User: How can an antibody grip a site that mixes exposed aromatic rings with charged side chains and open loop backbone? The target is a cyclophilin-like domain-containing protein from Paenibacillus sp. Soil522.

Target: MIKLILDNEEIIVSMYDNPTSRDLVSMLPLTLSFEEFAGKEKISYLSRKLSTESAPLNGPSVGDFAYYSPWGNLAIFYKDSGTAGNGLIVLGEIKSGKEHLANVRENFTLTIERMD

Starting antibody Fv: VH: QVQLKESGPGLVAPSQSLSITCTVSGFSLTIHVINWVRQPPEKGLEWLGMIERFGDTTYNSALKSRLSITKDNSKSQVFLKMNSLQTDDTARYYCAMEKLNRGLQYWGQGTLVTVSA VL: NIMMTQSPSSLAVSAGEKVTMSCKSSQSVFNSVHGLNLLAWYQQKPGQSPKLLIYWASRRASGVPDRFTGSGSGTDFTLTINSVQTEDLAVYYCHQSYDGGTFGGGTKLEIK

This is the structural model for those sequences.
Amino acid sequence: MIKLILDNEEIIVSMYDNPTSRDLVSMLPLTLSFEEFAGKEKISYLSRKLSTESAPLNGPSVGDFAYYSPWGNLAIFYKDSGTAGNGLIVLGEIKSGKEHLANVRENFTLTIERMD
Amino acid sequence: QVQLKESGPGLVAPSQSLSITCTVSGFSLTIHVINWVRQPPEKGLEWLGMIERFGDTTYNSALKSRLSITKDNSKSQVFLKMNSLQTDDTARYYCAMEKLNRGLQYWGQGTLVTVSA
Amino acid sequence: NIMMTQSPSSLAVSAGEKVTMSCKSSQSVFNSVHGLNLLAWYQQKPGQSPKLLIYWASRRASGVPDRFTGSGSGTDFTLTINSVQTEDLAVYYCHQSYDGGTFGGGTKLEIK
Repeated sequence: MIKLILDNEEIIVSMYDNPTSRDLVSMLPLTLSFEEFAGKEKISYLSRKLSTESAPLNGPSVGDFAYYSPWGNLAIFYKDSGTAGNGLIVLGEIKSGKEHLANVRENFTLTIERMD
Repeated sequence: QVQLKESGPGLVAPSQSLSITCTVSGFSLTIHVINWVRQPPEKGLEWLGMIERFGDTTYNSALKSRLSITKDNSKSQVFLKMNSLQTDDTARYYCAMEKLNRGLQYWGQGTLVTVSA
Repeated sequence: NIMMTQSPSSLAVSAGEKVTMSCKSSQSVFNSVHGLNLLAWYQQKPGQSPKLLIYWASRRASGVPDRFTGSGSGTDFTLTINSVQTEDLAVYYCHQSYDGGTFGGGTKLEIK
């Protein structure tokens, strides 16, 4: 479990166990700027690539927290899902708080932390 | 403001190597992708290659054996090297910034390179 | 390389007329992860650097007049200029960014 913190609101994400999700968790805590993408994703650029060795390639679903390796970005699919494609690795799924993302039109900052 | 400026040799003899520097400002090379594009006189645009945020490169397959793109993030510079120049490599060479597959939004003015004996 | 074919290679019209030009790719440029066609259109006026007009096949870049419209998907794309102005004299290029990059050969627009 990790939490995404937006203006004191918490978004709870259940993390899958794969090499890429473990690499992201190893970087936490993070404070990252997110922006709207294509009207259905919130994305943030990472400062380095995550490990993609043996990571499963999945299609996204609404509520997924993912990494897109070709661009080196985190992606949160909050409205409509994309379809399966090369380079997308689902890291986890949002368990609660997804509604906090759908109404944000401007760039915003998330703090990402482990849940202890 | 976002700016890109190419600096190159102007004139190069055949069989020599070309080196061009693209100096950028107003954005970080760790976030955005730089493409190289050339245009021979009175001809169309030809994509040469690109260097991505983390240094991975992709090249035009027809020119790949002669091209090398590198960058120095701390100096805000991207470098194009092309080997074994011939007269048909005479062109205006551009660097351009791609904002996450939103097209090449910012272009330099280009630098003319003439390959002549 | 994905091959990009533009047609016609040139055309001439009177100011105020509607212009349509075609760009076809040798394979799909649709990114299924994001649901976007990775196809852009550029305008190059004489003596100038290229200028982005359209990205994602149909999204106008900032400051581009709404007489410019992009359409199409997959492998077949169209740039339309609804009412050509004299300042639209240029060569128009399509460009794919799905796999590396490739420009089309261009369509030269002249005003009679």

Reply: It has to cover the rings while giving polar partners to whatever it shields from water. All structures and binding effects here are computed, reflecting how a model judges the interface, and none is measured. Numbering runs sequentially along each chain.

User: What does the first round's change, light-chain G35P in CDR-L1, do?

Reply: Predicted binding is reduced. G35 grazes target K40, and with proline the complex cannot be reliably modelled. The loop may need glycine's flexibility.

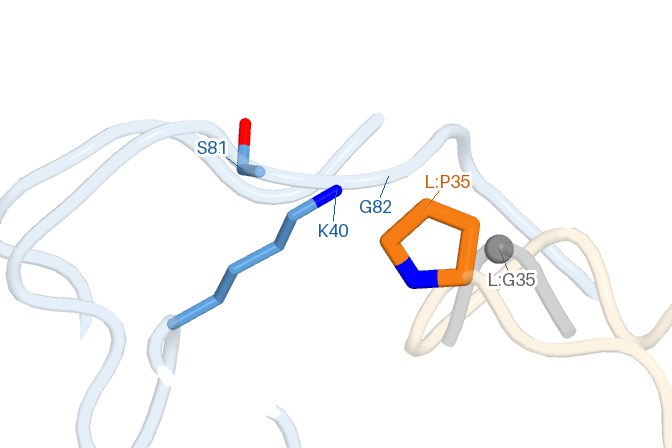
Light-chain G35P near target K40, with old side chains gray, new ones orange and target residues blue. Throughout, dashed lines are the polar contacts of just the one model drawn; the text counts only contacts that most of the models share.

User: And heavy-chain F54P in CDR-H2?

Reply: It ranks worse. F54 lies against target S47, R48 and K49, while the variant's placement is uncertain. Proline may cover too little or distort the loop.

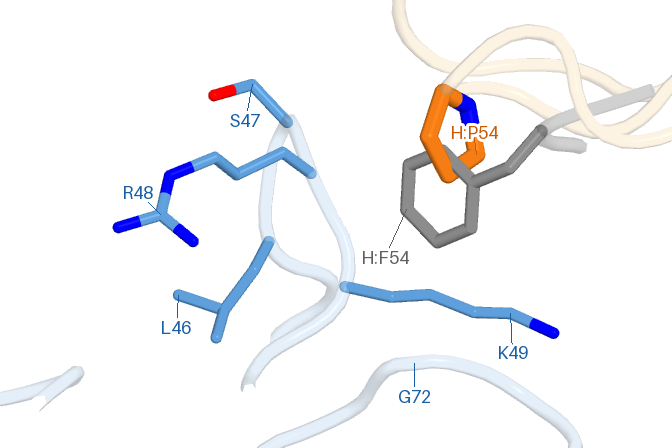
Heavy-chain F54P beside target S47, R48 and K49.

User: What about heavy-chain R53N with light-chain G35Y?

Reply: The pair is predicted to impair binding, and yields no dependable structure. R53 rests against target Y45 and hydrogen-bonds to the backbone of L46, W71 and G72. Asparagine probably falls short, though replacing G35 could also matter.

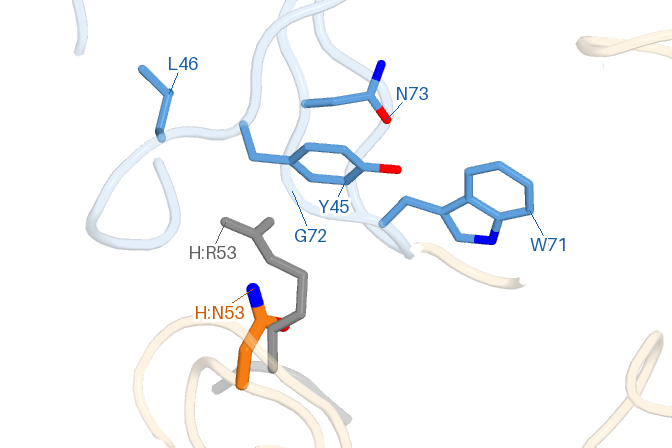
Heavy-chain R53N among target Y45, L46, W71 and G72.

User: Next, heavy-chain L100H with light-chain S32D/V33I/L36F?

Reply: This is predicted to bind more weakly. Originally, L100 meets target Y45 and W71, S32 hydrogen-bonds to the T83 and A84 backbone, V33 nestles against Y68, G85 and L88, and L36 touches F37. The variant has no clear placement, and no single change can be blamed.

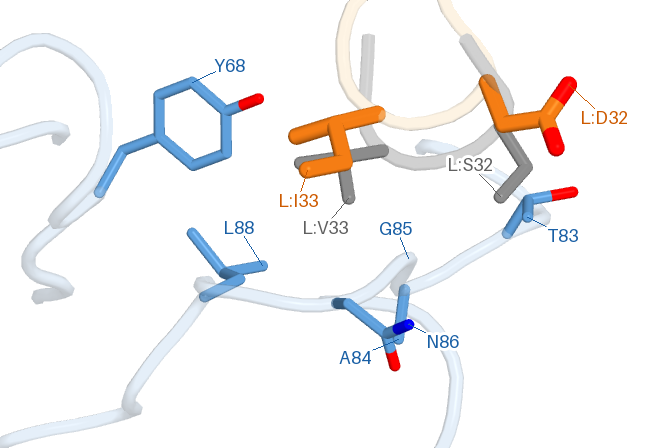
Light-chain S32D/V33I near target Y68, T83, A84 and L88.

User: How does heavy-chain R53F/N101V fare?

Reply: It is expected to reduce affinity, with the docking left unresolved. Phenylalanine cannot donate arginine's hydrogen bonds, and valine may disturb position 101's contact with target W71.

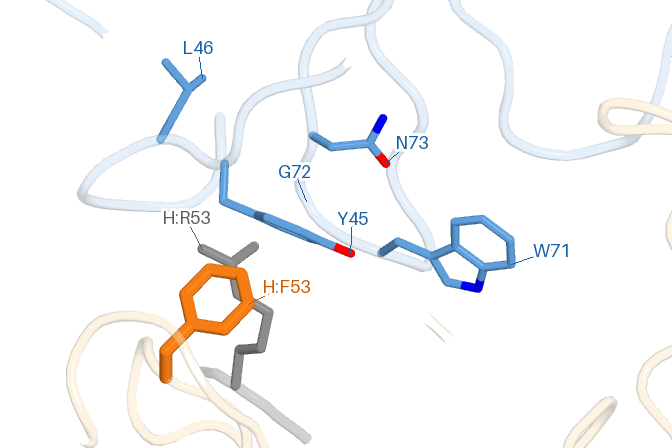
Heavy-chain R53F near target Y45, L46, W71 and G72.

User: And heavy-chain R53V/L100F?

Reply: This ranks worse, without a trustworthy complex. Valine also lacks side-chain donors, while phenylalanine might crowd target Y45 and W71.

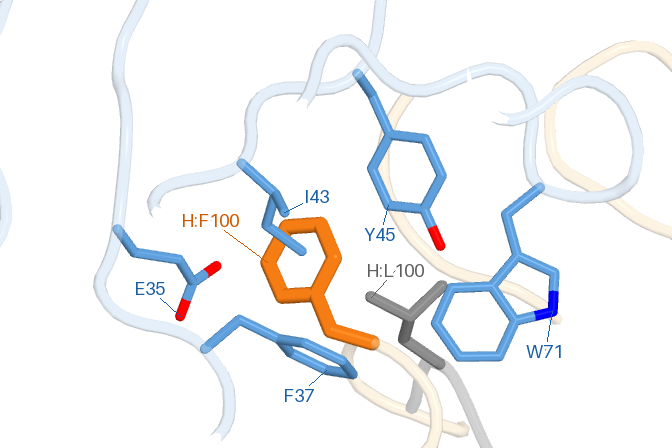
Heavy-chain L100F near target F37, Y45 and W71.

User: What happens with heavy-chain D56Y?

Reply: Predicted binding is reduced, and the antibody's position becomes uncertain. D56 forms a salt bridge with target K49, which neutral tyrosine cannot do, so that charge pair probably matters.

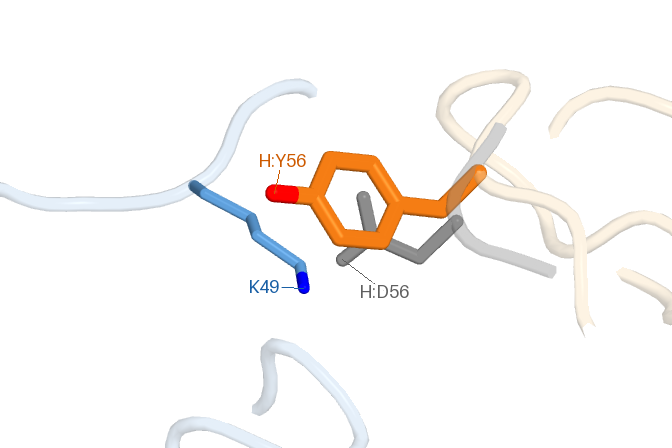
Heavy-chain D56Y beside target K49.

User: And heavy-chain R102L in CDR-H3?

Reply: It is predicted to improve binding and becomes the running best. R102's salt bridge to target E35 disappears and leucine finds no lasting partner, but heavy-chain L100 now reaches target I43. Heavy-chain K99 pairs with E35 in this design, so the arginine may have been dispensable.

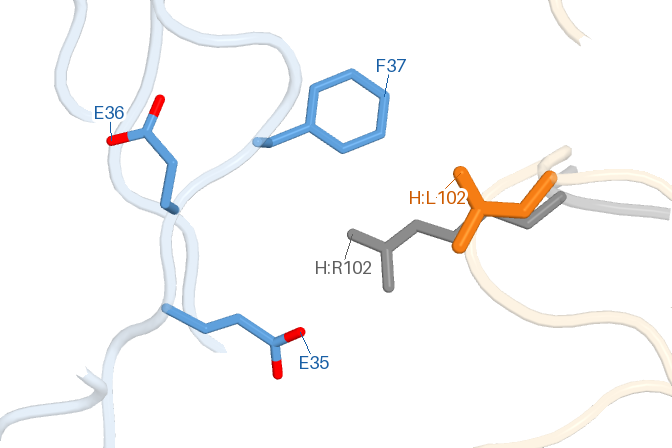
Heavy-chain R102L near target E35, E36 and F37.

User: Building on that, heavy-chain E52D/L100P/Q105N with light-chain S32L?

Reply: The combination ranks worse. Position 100 trades target F37 and I43 for W71, keeping Y45. L32 retains the backbone bond to T83 but loses the one to A84, D52 gives up a faint touch on P70, and position 105 stays out of contact. Elsewhere, heavy-chain F54 gains target G72 and I31 loses Y45. The losses may outweigh the gains.

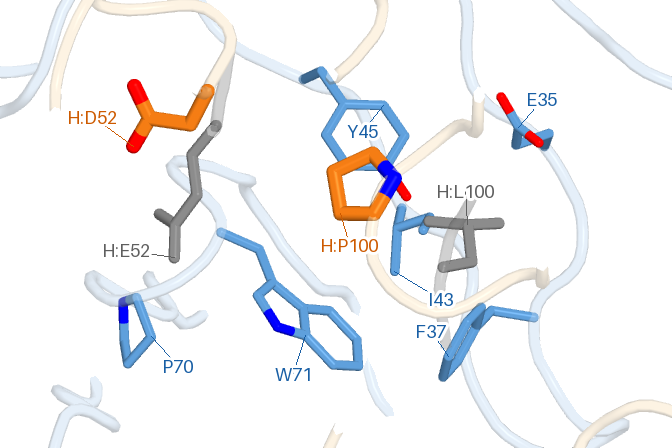
Heavy-chain E52D/L100P near target F37, Y45, P70 and W71.

User: What about heavy-chain R53W/F54H/K99R with light-chain H34N?

Reply: It is predicted to bind far more weakly, and no convincing complex emerges. Besides altering the CDR-H2 contacts and K99's salt bridge, it removes H34, which sits among target F37, Y68 and W71 and hydrogen-bonds to K40 and E41. Any of these could contribute.

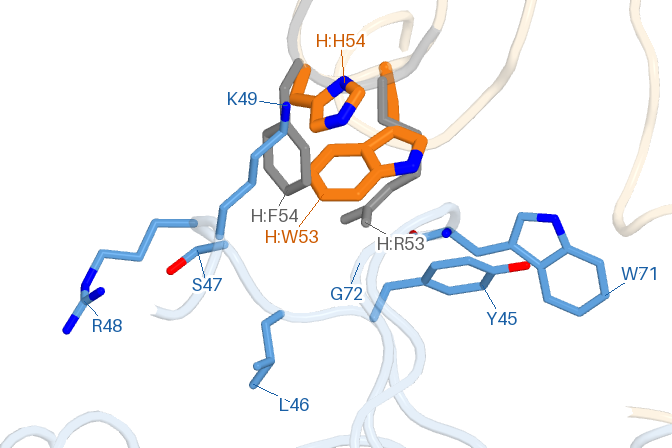
Heavy-chain R53W/F54H laid onto the earlier design's pose, near target Y45, K49 and W71.

User: And light-chain F30L?

Reply: Predicted binding is essentially unchanged. Neither residue makes sustained contact with the target, and the running best keeps F30.

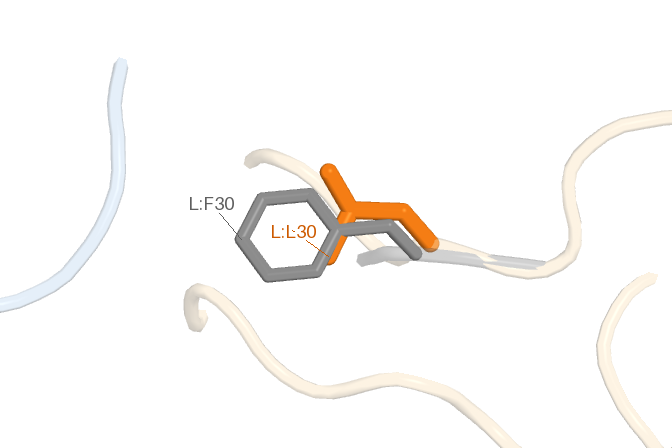
Light-chain F30L, with no target residue close enough to draw.

User: How about light-chain V33Y?

Reply: It ranks far worse, with no reliable docking. Valine fits against target Y68, G85 and L88, a space probably too tight for tyrosine.

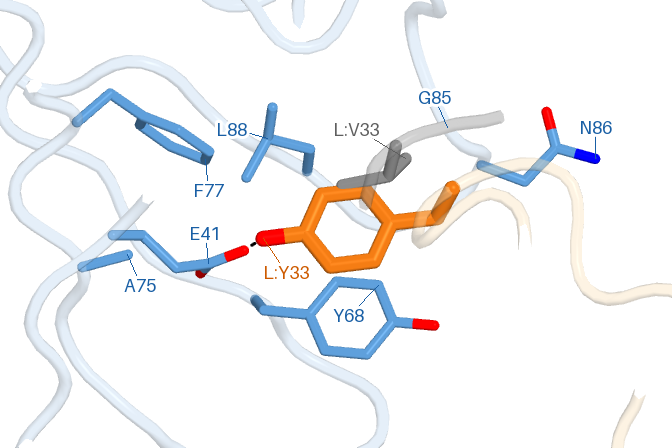
Light-chain V33Y among target Y68, G85 and L88.

User: What comes of heavy-chain N101G/L102Y?

Reply: The pair is expected to enhance affinity and is carried forward. Y102 settles against target F37, while G101 only skims F37 and W71. Heavy-chain L100 loses target F37 and I43, and light-chain L36 loses A38. The new aromatic contact may compensate, perhaps helped by glycine's flexibility, but the two effects cannot be separated.

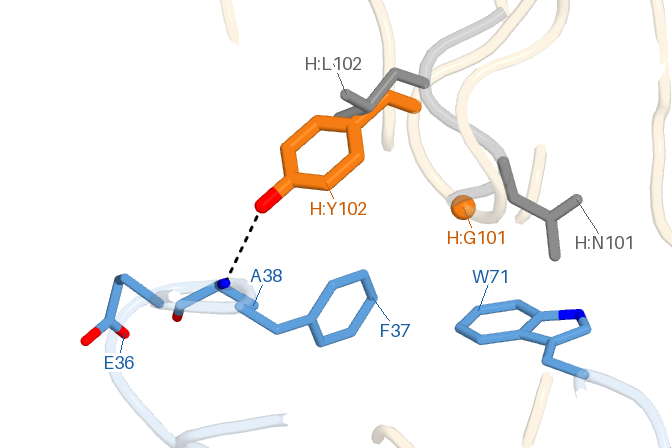
Heavy-chain N101G/L102Y near target F37, A38 and W71.

User: And heavy-chain R53K/F54L?

Reply: Predicted binding is greatly reduced. L54 preserves phenylalanine's contacts, whereas K53 keeps target Y45 but loses the bonds to the L46, W71 and G72 backbone. Heavy-chain I31 also leaves Y45, while light-chain L36 regains A38. Positive charge alone seems insufficient: arginine's flat guanidinium group can donate to several carbonyls in a geometry lysine cannot copy.

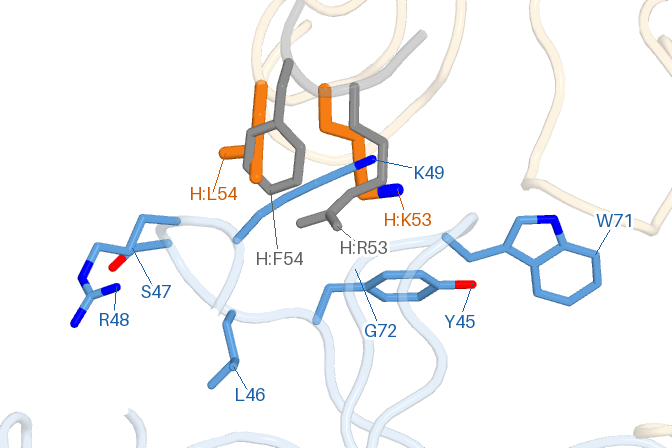
Heavy-chain R53K/F54L near target Y45, L46, K49, W71 and G72.

User: What about heavy-chain F54L/E98Q/L100P with light-chain L38F?

Reply: This is predicted to bind more tightly and becomes the running best. Light-chain F38 reaches target W71, where leucine had no stable contact. P100 touches Y45 as well as W71, L54 holds R48 and K49 without S47, and position 98 stays off the target. Fuller coverage of the rings may explain the gain, though no change is isolated. F54L and L100P both appeared in losing rounds, so their companions evidently matter.

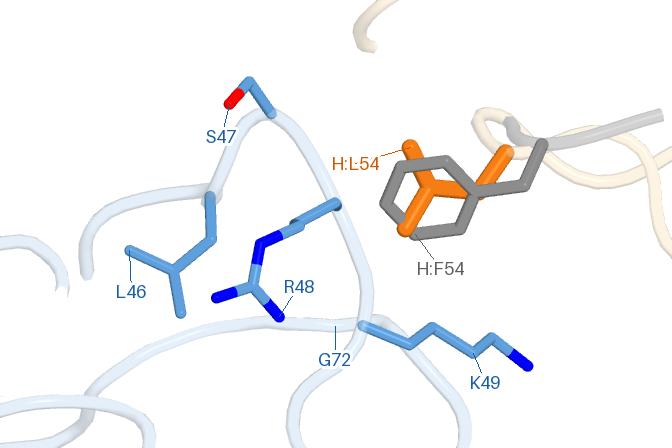
Heavy-chain F54L near target S47, R48 and K49.

User: And heavy-chain E52K?

Reply: It ranks about the same and is not kept. Both residues merely brush target P70, which may be why reversing the charge matters little.

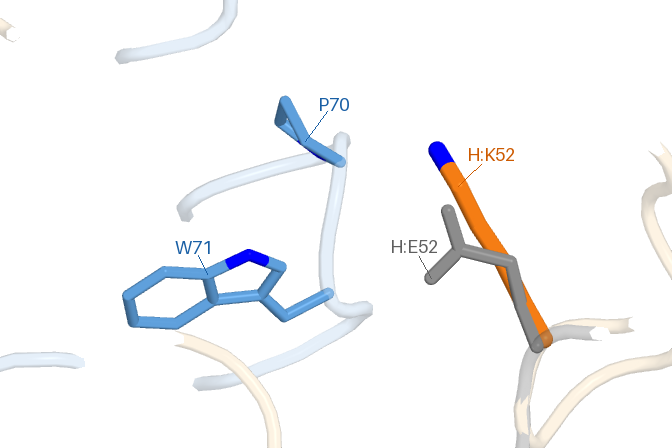
Heavy-chain E52K near target P70 and W71.

User: Which design is best overall, and what does this target want?

Reply: The best carries heavy-chain F54L/E98Q/L100P/N101G/R102Y and light-chain L38F. It ranks far better than the start, with a confidently modelled interface.

Final design: VH: QVQLKESGPGLVAPSQSLSITCTVSGFSLTIHVINWVRQPPEKGLEWLGMIERLGDTTYNSALKSRLSITKDNSKSQVFLKMNSLQTDDTARYYCAMQKPGYGLQYWGQGTLVTVSA VL: NIMMTQSPSSLAVSAGEKVTMSCKSSQSVFNSVHGLNFLAWYQQKPGQSPKLLIYWASRRASGVPDRFTGSGSGTDFTLTINSVQTEDLAVYYCHQSYDGGTFGGGTKLEIK

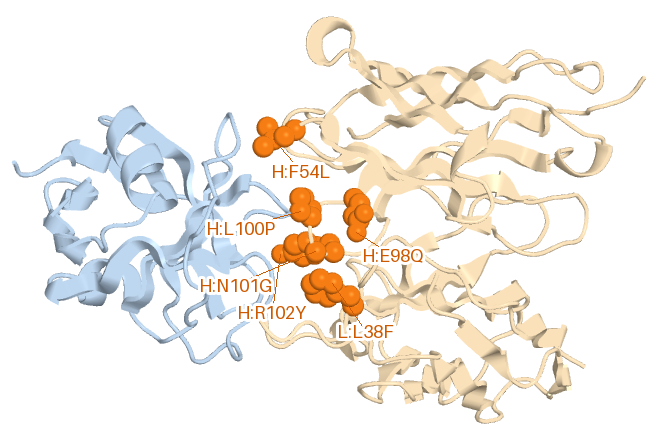
The final complex, target pale blue and binder pale orange, with side chains that differ from the start as orange spheres.

The predictions favor rings and compact nonpolar side chains over the target's aromatics: heavy-chain Y102 with light-chain L36 and W56 on F37, heavy-chain I31 and P100 on Y45, and heavy-chain P100 with light-chain F38 on W71.

Around these, they favor precise polar partners. Heavy-chain R53 bonds to the target backbone, and every variant replacing it ranks worse, although it is never changed alone. Heavy-chain D56 and K99 pair with target K49 and E35. Light-chain N31, S32 and H34 hydrogen-bond to target Y68, the T83–A84 backbone, and K40 and E41, respectively.

Light-chain position 33 appears to need a small hydrophobic residue, and position 35 suits glycine, whose backbone bonds to target K40 in the final model. The predictions argue against tyrosine at light-chain 33, proline at light-chain 35 or heavy-chain 54, and giving up heavy-chain R53's hydrogen bonds or D56's charge.